Substitutions in a nanobody against a Helotiales DNA helicase

The target is a DNA 3'-5' helicase from Helotiales, possibly shown here as a single domain: MRSKASFRRRQRETTNDTRDLVHDAENTTSMLAIQGLVEKARYASGEVQKGIIQAGLQRHLYPFKPRQKRVDAIWHLVFKKEDLLLAAKISFGKSIIFQTAPLFCRGGIGLIIIPLDRIGQEQCIKIQRLPGARSVFINGGTDKTDALAQEIEMGAYTHLIMGPEIAAGWFRSIARNPSFKRRVSIIAIDELHLVAL

The binder is a nanobody, numbered sequentially along its chain, and its starting sequence is: QVQLQESGGGLVQAGGSLRLSCAASERTDNVPIMGWFRQAPGREREFLAQINVDIGLTYYAESVKDRTTISRDNAKNTVYLEMNNLNADDTGIYFCAAKDLATHGKGGKFDYWGQGTQVTVSS

Co-folded model of the target and the binder:
Amino acid sequence: MRSKASFRRRQRETTNDTRDLVHDAENTTSMLAIQGLVEKARYASGEVQKGIIQAGLQRHLYPFKPRQKRVDAIWHLVFKKEDLLLAAKISFGKSIIFQTAPLFCRGGIGLIIIPLDRIGQEQCIKIQRLPGARSVFINGGTDKTDALAQEIEMGAYTHLIMGPEIAAGWFRSIARNPSFKRRVSIIAIDELHLVAL
Amino acid sequence: QVQLQESGGGLVQAGGSLRLSCAASERTDNVPIMGWFRQAPGREREFLAQINVDIGLTYYAESVKDRTTISRDNAKNTVYLEMNNLNADDTGIYFCAAKDLATHGKGGKFDYWGQGTQVTVSS
Repeated sequence: MRSKASFRRRQRETTNDTRDLVHDAENTTSMLAIQGLVEKARYASGEVQKGIIQAGLQRHLYPFKPRQKRVDAIWHLVFKKEDLLLAAKISFGKSIIFQTAPLFCRGGIGLIIIPLDRIGQEQCIKIQRLPGARSVFINGGTDKTDALAQEIEMGAYTHLIMGPEIAAGWFRSIARNPSFKRRVSIIAIDELHLVAL
Repeated sequence: QVQLQESGGGLVQAGGSLRLSCAASERTDNVPIMGWFRQAPGREREFLAQINVDIGLTYYAESVKDRTTISRDNAKNTVYLEMNNLNADDTGIYFCAAKDLATHGKGGKFDYWGQGTQVTVSS
């Protein structure tokens, strides 16, 4: 009786193994390189994808090991792209999420809506210190020119910080631009107790 | 500090094309926007085009957008301007420029400028 032999085509292990991507992320020299690895890891396992997020945070952005639930939240925004809106109280204990998620995506944008100018300005300063970040704070004193709108649409800034009045007013036409919308990684809204309005 | 060097200017016949190059001495995280301007003698400097060199988004002045292309080669830290169907009004000095975003939060001027390259369109 001729038995059917079970065939396993021997697969050559290569540097395109998903474990190699995490190792590569741990040896990057910039967030630009991390963005490239995020693109390559689009279809990798969640474990590999989270490894890239953790490496980017720890190697380039912060001197401490990030907490797992912050890695998971950023992973969800960057790879799952399901919940762009972070409607949460921004108590600064969770600000790492909106500060860093845009930096993992090429051309990524964080829209951060903070009603208090002092807090918005503090966030802008903190974000500007992050490698690869370019933040702008837009308030009532900002000269809202066509040049500023064009810079925003051109992807000059990774983070846009403003109050709810500006977001609903002058910024509305920019926010509706399909090219701009596709690049938004996160919308973070402070003081959410009135969200149902 | 970024230094910009234009090249590719010269004499062009009406109806012809130009292709200008702008080499940047270095690239920093705060200088993603580069652009092209031109100036005829006795006239104000005119914006032509700009590009985000990191992500490739472009913007053109309405008056030239139908015949103008801005592009990049990041391996060479170089930005290009191509303009077709030239006429005498296109004669002038063409400048490369770059924005330094680290120093402003309100939409800024271009901070770095090249010396310019002369383009002359023969009638």

Every structure and every change in binding described here was computed by a prediction model, and none was measured in a laboratory.

The first mutant carried two substitutions, P32V in the first binding loop (CDR1) and H104R in the third (CDR3). Per the model, the pair probably boosted affinity for the target, and the mutant became the current lead. The binder's P32 had rested against the target's R134, and V32 did the same. H104 had only brushed the target's E151 and Y157, while R104 made no steady contact. One possible reason is that arginine's positive charge suited the surroundings of the acidic E151, but the two substitutions were never separated, so neither can take the credit.

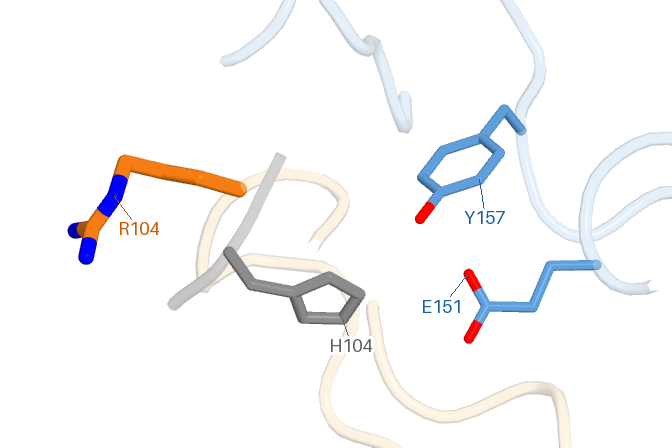
The H104R substitution near target residues E151 and Y157, with the old side chain in gray, the new one in orange and the target's residues in blue. In every panel, a dashed line is a polar contact in that particular model; only those that persist from model to model count as bonds in the text.

The next mutant added N30Y, also in CDR1. The model's verdict was an improved binder, so Y30 was carried forward in the current lead. The contacts do not explain this well. N30 had lightly touched the target's Q128, A133 and R134, whereas Y30 grazed only R134. Tyrosine does bring a large aromatic ring to the edge of the interface, which may have helped in ways a contact list misses.

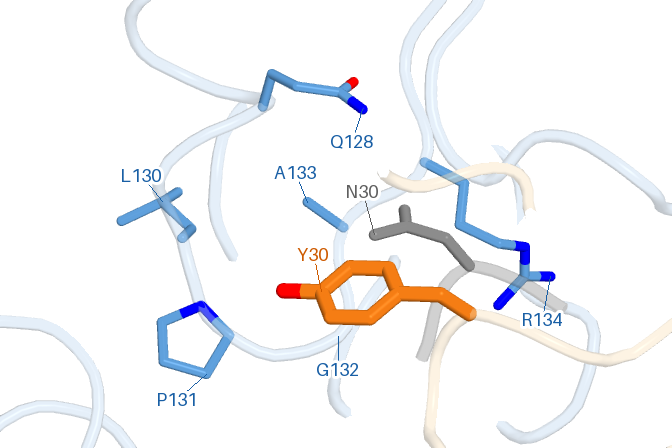
The N30Y substitution near target residues Q128, L130, P131, G132, A133 and R134.

The next mutant combined D54E in the second binding loop (CDR2) with G108Y in CDR3. Binding was predicted to worsen by a large margin, and the current lead stayed as it was. On paper both residues gained contacts: E54 formed a salt bridge with the target's R134, and Y108 lay against L148 and E151, where G108 had made only slight contact. Meanwhile the binder's D29 lost its backbone hydrogen bond to R134. Tyrosine is far bulkier than glycine and may have crowded the site, although D54E cannot be ruled out as a cause.

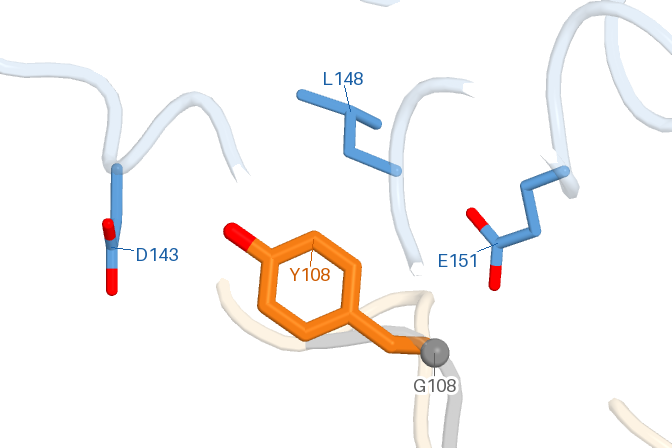
The G108Y substitution near target residues D143, L148 and E151.

G108T tested a smaller side chain at the same CDR3 position. In this mutant the interaction with the target was predicted to be preserved, at about the same level, and G108 was kept. T108 settled against L148 and E151 and made a backbone hydrogen bond to E151, while the neighboring A102 gained a backbone hydrogen bond to Q128. These additions brought no predicted benefit, and the contacts do not say why. Threonine is at least small enough to be tolerated here.

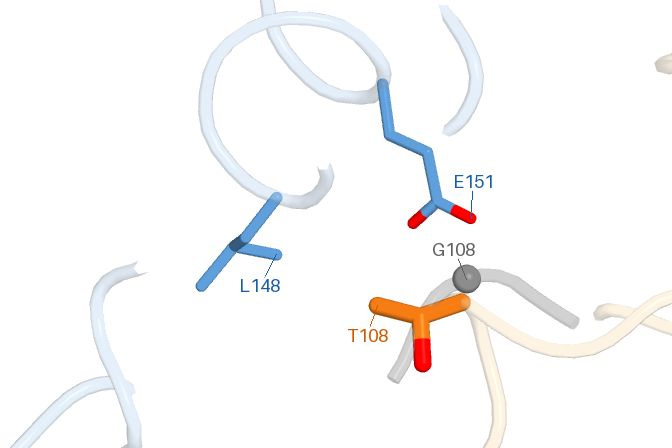
The G108T substitution near target residues L148 and E151.

L57F enlarged a greasy residue in CDR2. The substitution was predicted to weaken binding to the target, so L57 remained in the current lead. L57 had sat against the target's M154; F57 kept that contact and added R183. Elsewhere the binder's D54 gained a salt bridge with R134, and I55 gained a backbone hydrogen bond to R106. Against this, D29 lost its contact with G132 and its backbone bond to R134, and I33 lost M154. The larger ring may have shifted the binder slightly, trading good contacts for others.

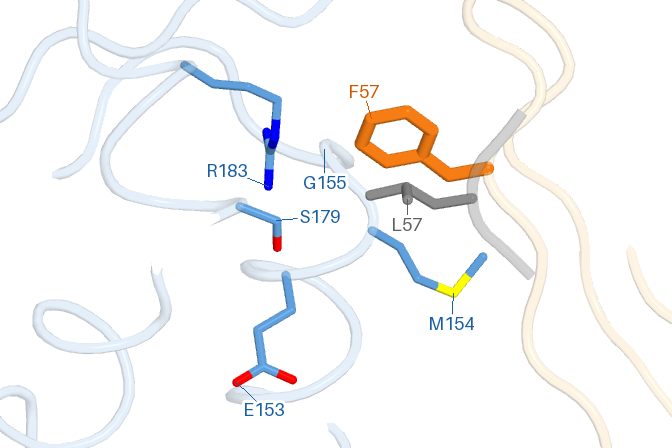
The L57F substitution near target residues E153, M154, G155, S179 and R183.

Y30L returned to the CDR1 position that had been changed from asparagine. Compared with the current lead, it was predicted to reduce affinity for the target, and Y30 was retained. Y30 had only grazed R134, but L30 made no steady contact at all. The adjacent D29 also lost its contact with G132 and its backbone hydrogen bond to R134. Leucine is shorter than tyrosine, which may be why it failed to reach the target.

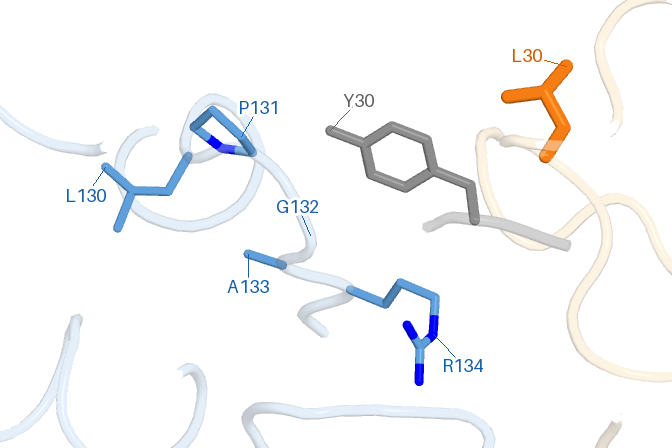
The Y30L substitution near target residues L130, P131, G132, A133 and R134.

L101F placed an aromatic ring in CDR3. Per the model, it probably boosted affinity for the target, and F101 was carried into a new current lead. L101 had lain against the target's R134 and A156. F101 kept both, reached E151 and Y157 as well, and made a backbone hydrogen bond to Q128. Nearby, A102 gained a backbone bond to Q128, and the side chain of Y30 now hydrogen-bonded to the backbone of G132. The likely reason is size: phenylalanine offers more nonpolar surface to bury than leucine.

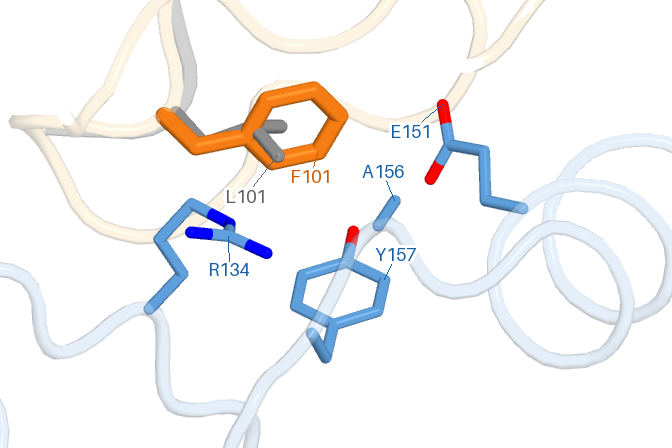
The L101F substitution near target residues R134, E151, A156 and Y157.

The next mutant paired L57K in CDR2 with R104L in CDR3. The model judged it a much impaired binder, and neither substitution was kept. K57 still lay against M154 and gained a hydrogen bond to S179, while L104 found I125 and Q128, which R104 had not steadily touched. Q50 also gained a hydrogen bond to Q150, but Y30 lost both its contact with G132 and its hydrogen bond to that residue's backbone. Putting a charged lysine where a greasy leucine had met M154 may have been costly, yet the loss of R104's charge could equally be to blame.

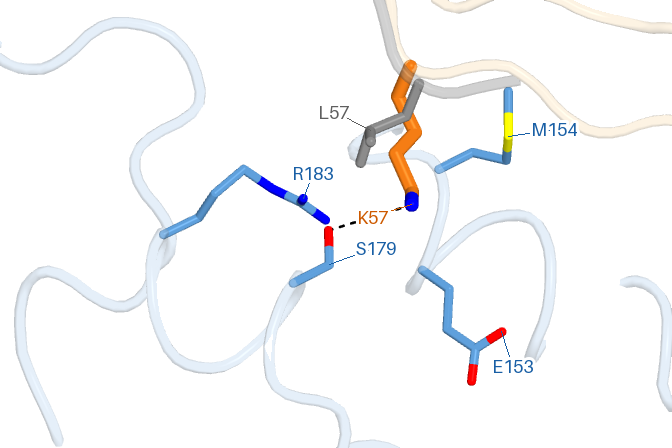
The L57K substitution near target residues E153, M154, S179 and R183.

F101H tried a different ring in CDR3. Binding was predicted to worsen, and F101 stayed in the current lead. H101 kept the backbone hydrogen bond to Q128 and the contacts with R134 and A156, but it lost those with E151 and Y157. Y30 also lost its contacts with G132. Histidine is smaller and more polar than phenylalanine, so it probably gained less from being buried against the target.

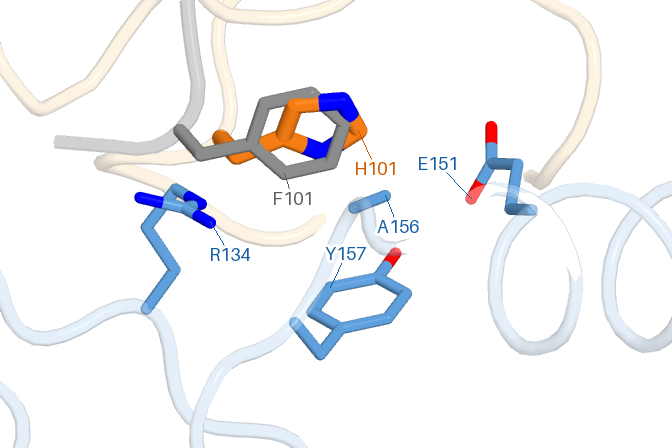
The F101H substitution near target residues R134, E151, A156 and Y157.

T103L changed a CDR3 residue at the fringe of the interface. In this mutant the interaction with the target was predicted to be preserved, with no meaningful difference, and T103 was kept. Both T103 and L103 only skimmed the target's Q128. A residue with so little contact probably has little influence, whether its side chain is polar or greasy.

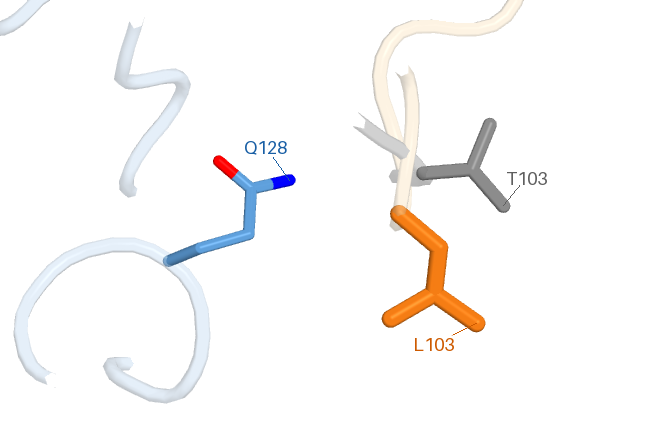
The T103L substitution near target residue Q128.

G107A added a single methyl group in CDR3. It was predicted to leave binding to the target about the same, so G107 stayed. G107 had made a slight contact with the target's E151, while A107 rested against L148 instead. A methyl group is small, and the surface it buried was probably too modest to matter.

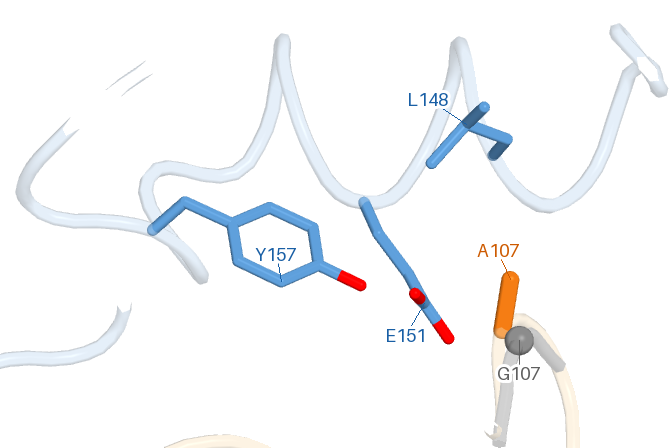
The G107A substitution near target residues L148, E151 and Y157.

The next mutant joined T58N and Y59F, neighbors in CDR2. Compared with the current lead, it was predicted to preserve affinity for the target, and neither substitution was adopted. N58, like T58, only grazed M154. Y59 had hydrogen-bonded to Q150 and lain against both Q150 and M154; F59, which lacks the hydroxyl group, kept only the contact with Q150. That hydrogen bond may therefore contribute little, unless T58N made up for its loss.

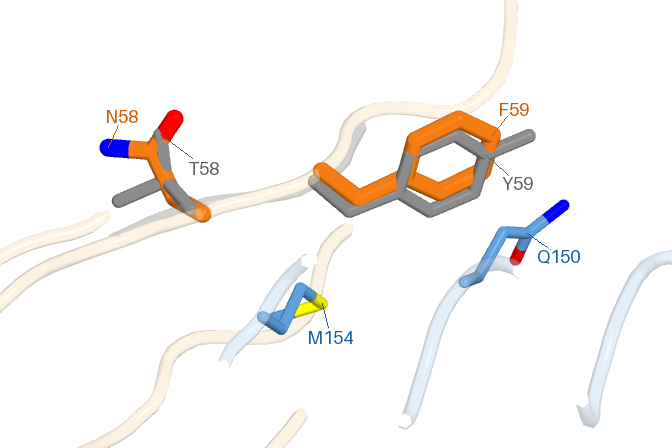
The T58N and Y59F substitutions near target residues Q150 and M154.

D29S replaced an acidic CDR1 residue with a small polar one. Per the model, it probably did not alter affinity for the target, and D29 was kept. D29 had touched G132 and made a backbone hydrogen bond to R134. S29 lost the first contact but kept the second, and the binder's R27 no longer met L32. Because the bond to R134 comes from the backbone, it could survive the change of side chain, which may explain the steady result.

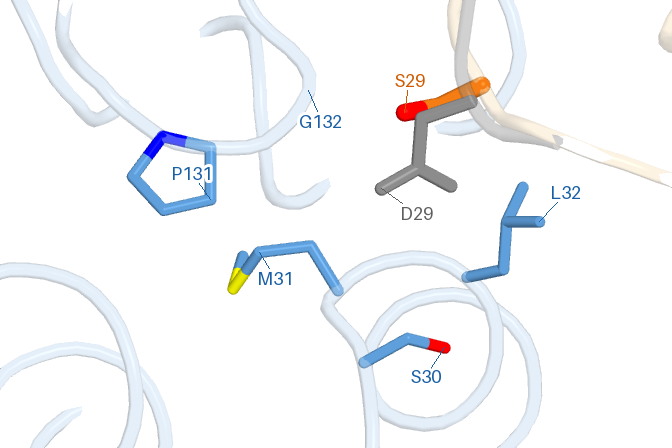
The D29S substitution near target residues S30, M31, L32, P131 and G132.

Y30M gave the CDR1 position a long, flexible, nonpolar side chain. The model's verdict was an equivalent binder, and Y30 stayed in the current lead. M30 lost the hydrogen bond to the backbone of G132 but lay against G132, A133 and R134. Its length probably let it reach surface that the shorter leucine had missed, offsetting the lost bond.

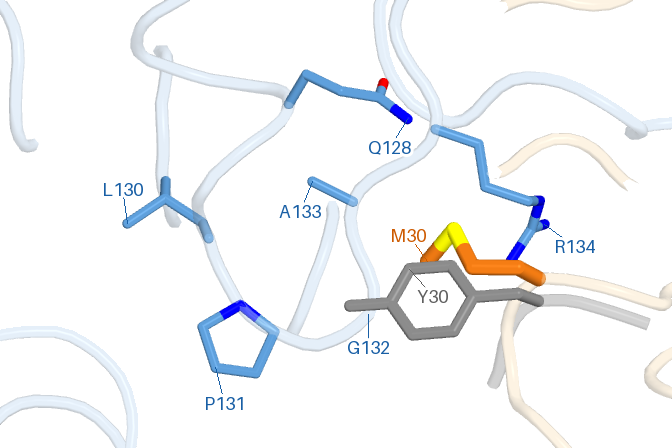
The Y30M substitution near target residues Q128, L130, P131, G132, A133 and R134.

K99L removed a positive charge from CDR3. Binding was predicted to worsen greatly, and K99 was retained. K99 had formed a salt bridge with the target's E151, whereas L99 made no steady contact. F101 also lost its contact with E151 and its backbone hydrogen bond to Q128, and A102 lost its own bond to Q128. The likeliest reason is that uncharged leucine cannot pair with an acidic residue.

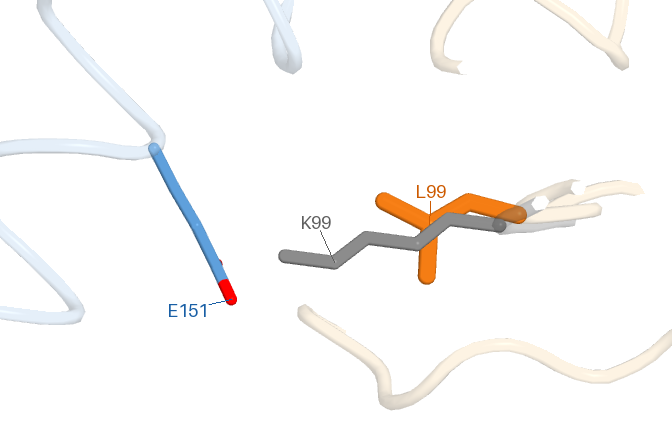
The K99L substitution near target residue E151.

N52R put a long, charged side chain in CDR2. In this mutant the interaction with the target was predicted to be greatly weakened, and N52 was kept. The side chain of N52 had hydrogen-bonded to the backbone of M154 and G155. The model could not place R52 reliably, so its contacts are unknown. Arginine is much larger than asparagine and probably could not take over the same snug role.

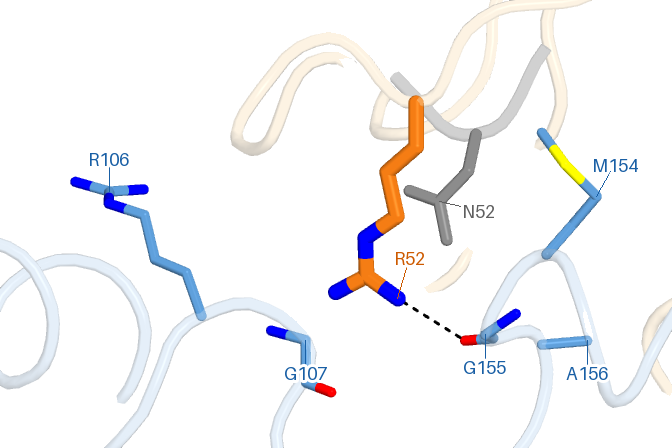
The N52R substitution near target residues R106, G107, M154, G155 and A156.

The best design overall was therefore the L101F mutant, which also carries P32V, H104R and N30Y, and it was predicted to bind far better than the starting nanobody. Its sequence is: QVQLQESGGGLVQAGGSLRLSCAASERTDYVVIMGWFRQAPGREREFLAQINVDIGLTYYAESVKDRTTISRDNAKNTVYLEMNNLNADDTGIYFCAAKDFATRGKGGKFDYWGQGTQVTVSS

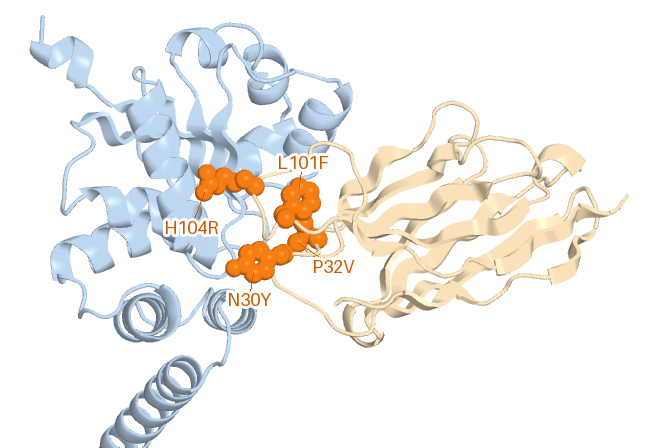
The whole final complex, with the target in pale blue, the binder in pale orange and the side chains that differ from the start shown as orange spheres.

Taken together, the predictions favor a binder that meets this target with a few well-matched side chains. Position 101 favored a large, nonpolar aromatic residue: phenylalanine outranked both leucine and histidine. Position 99 favored a positive charge facing the target's E151, and position 52 a small polar residue able to hydrogen-bond to the backbone of M154 and G155. At position 30, tyrosine and methionine ranked alike, while asparagine and leucine fared worse, which points to a long side chain that can lie along G132 and its neighbors.

Leucine remained the best choice at position 57, where phenylalanine did worse. Lysine there also did much worse, but only alongside R104L. Valine at 32 and arginine at 104 helped as a pair, so their separate worth is open. Positions 29, 103 and 107 tolerated the one change tried at each, as did 58 and 59 when changed together. Position 108 accepted threonine, while tyrosine there failed badly in company with D54E.

What the predictions advise against is losing the charge at 99, forcing a bulky side chain into position 52, and counting new contacts as proof of progress. Several mutants gained a hydrogen bond or salt bridge and were still predicted to bind no better, or worse.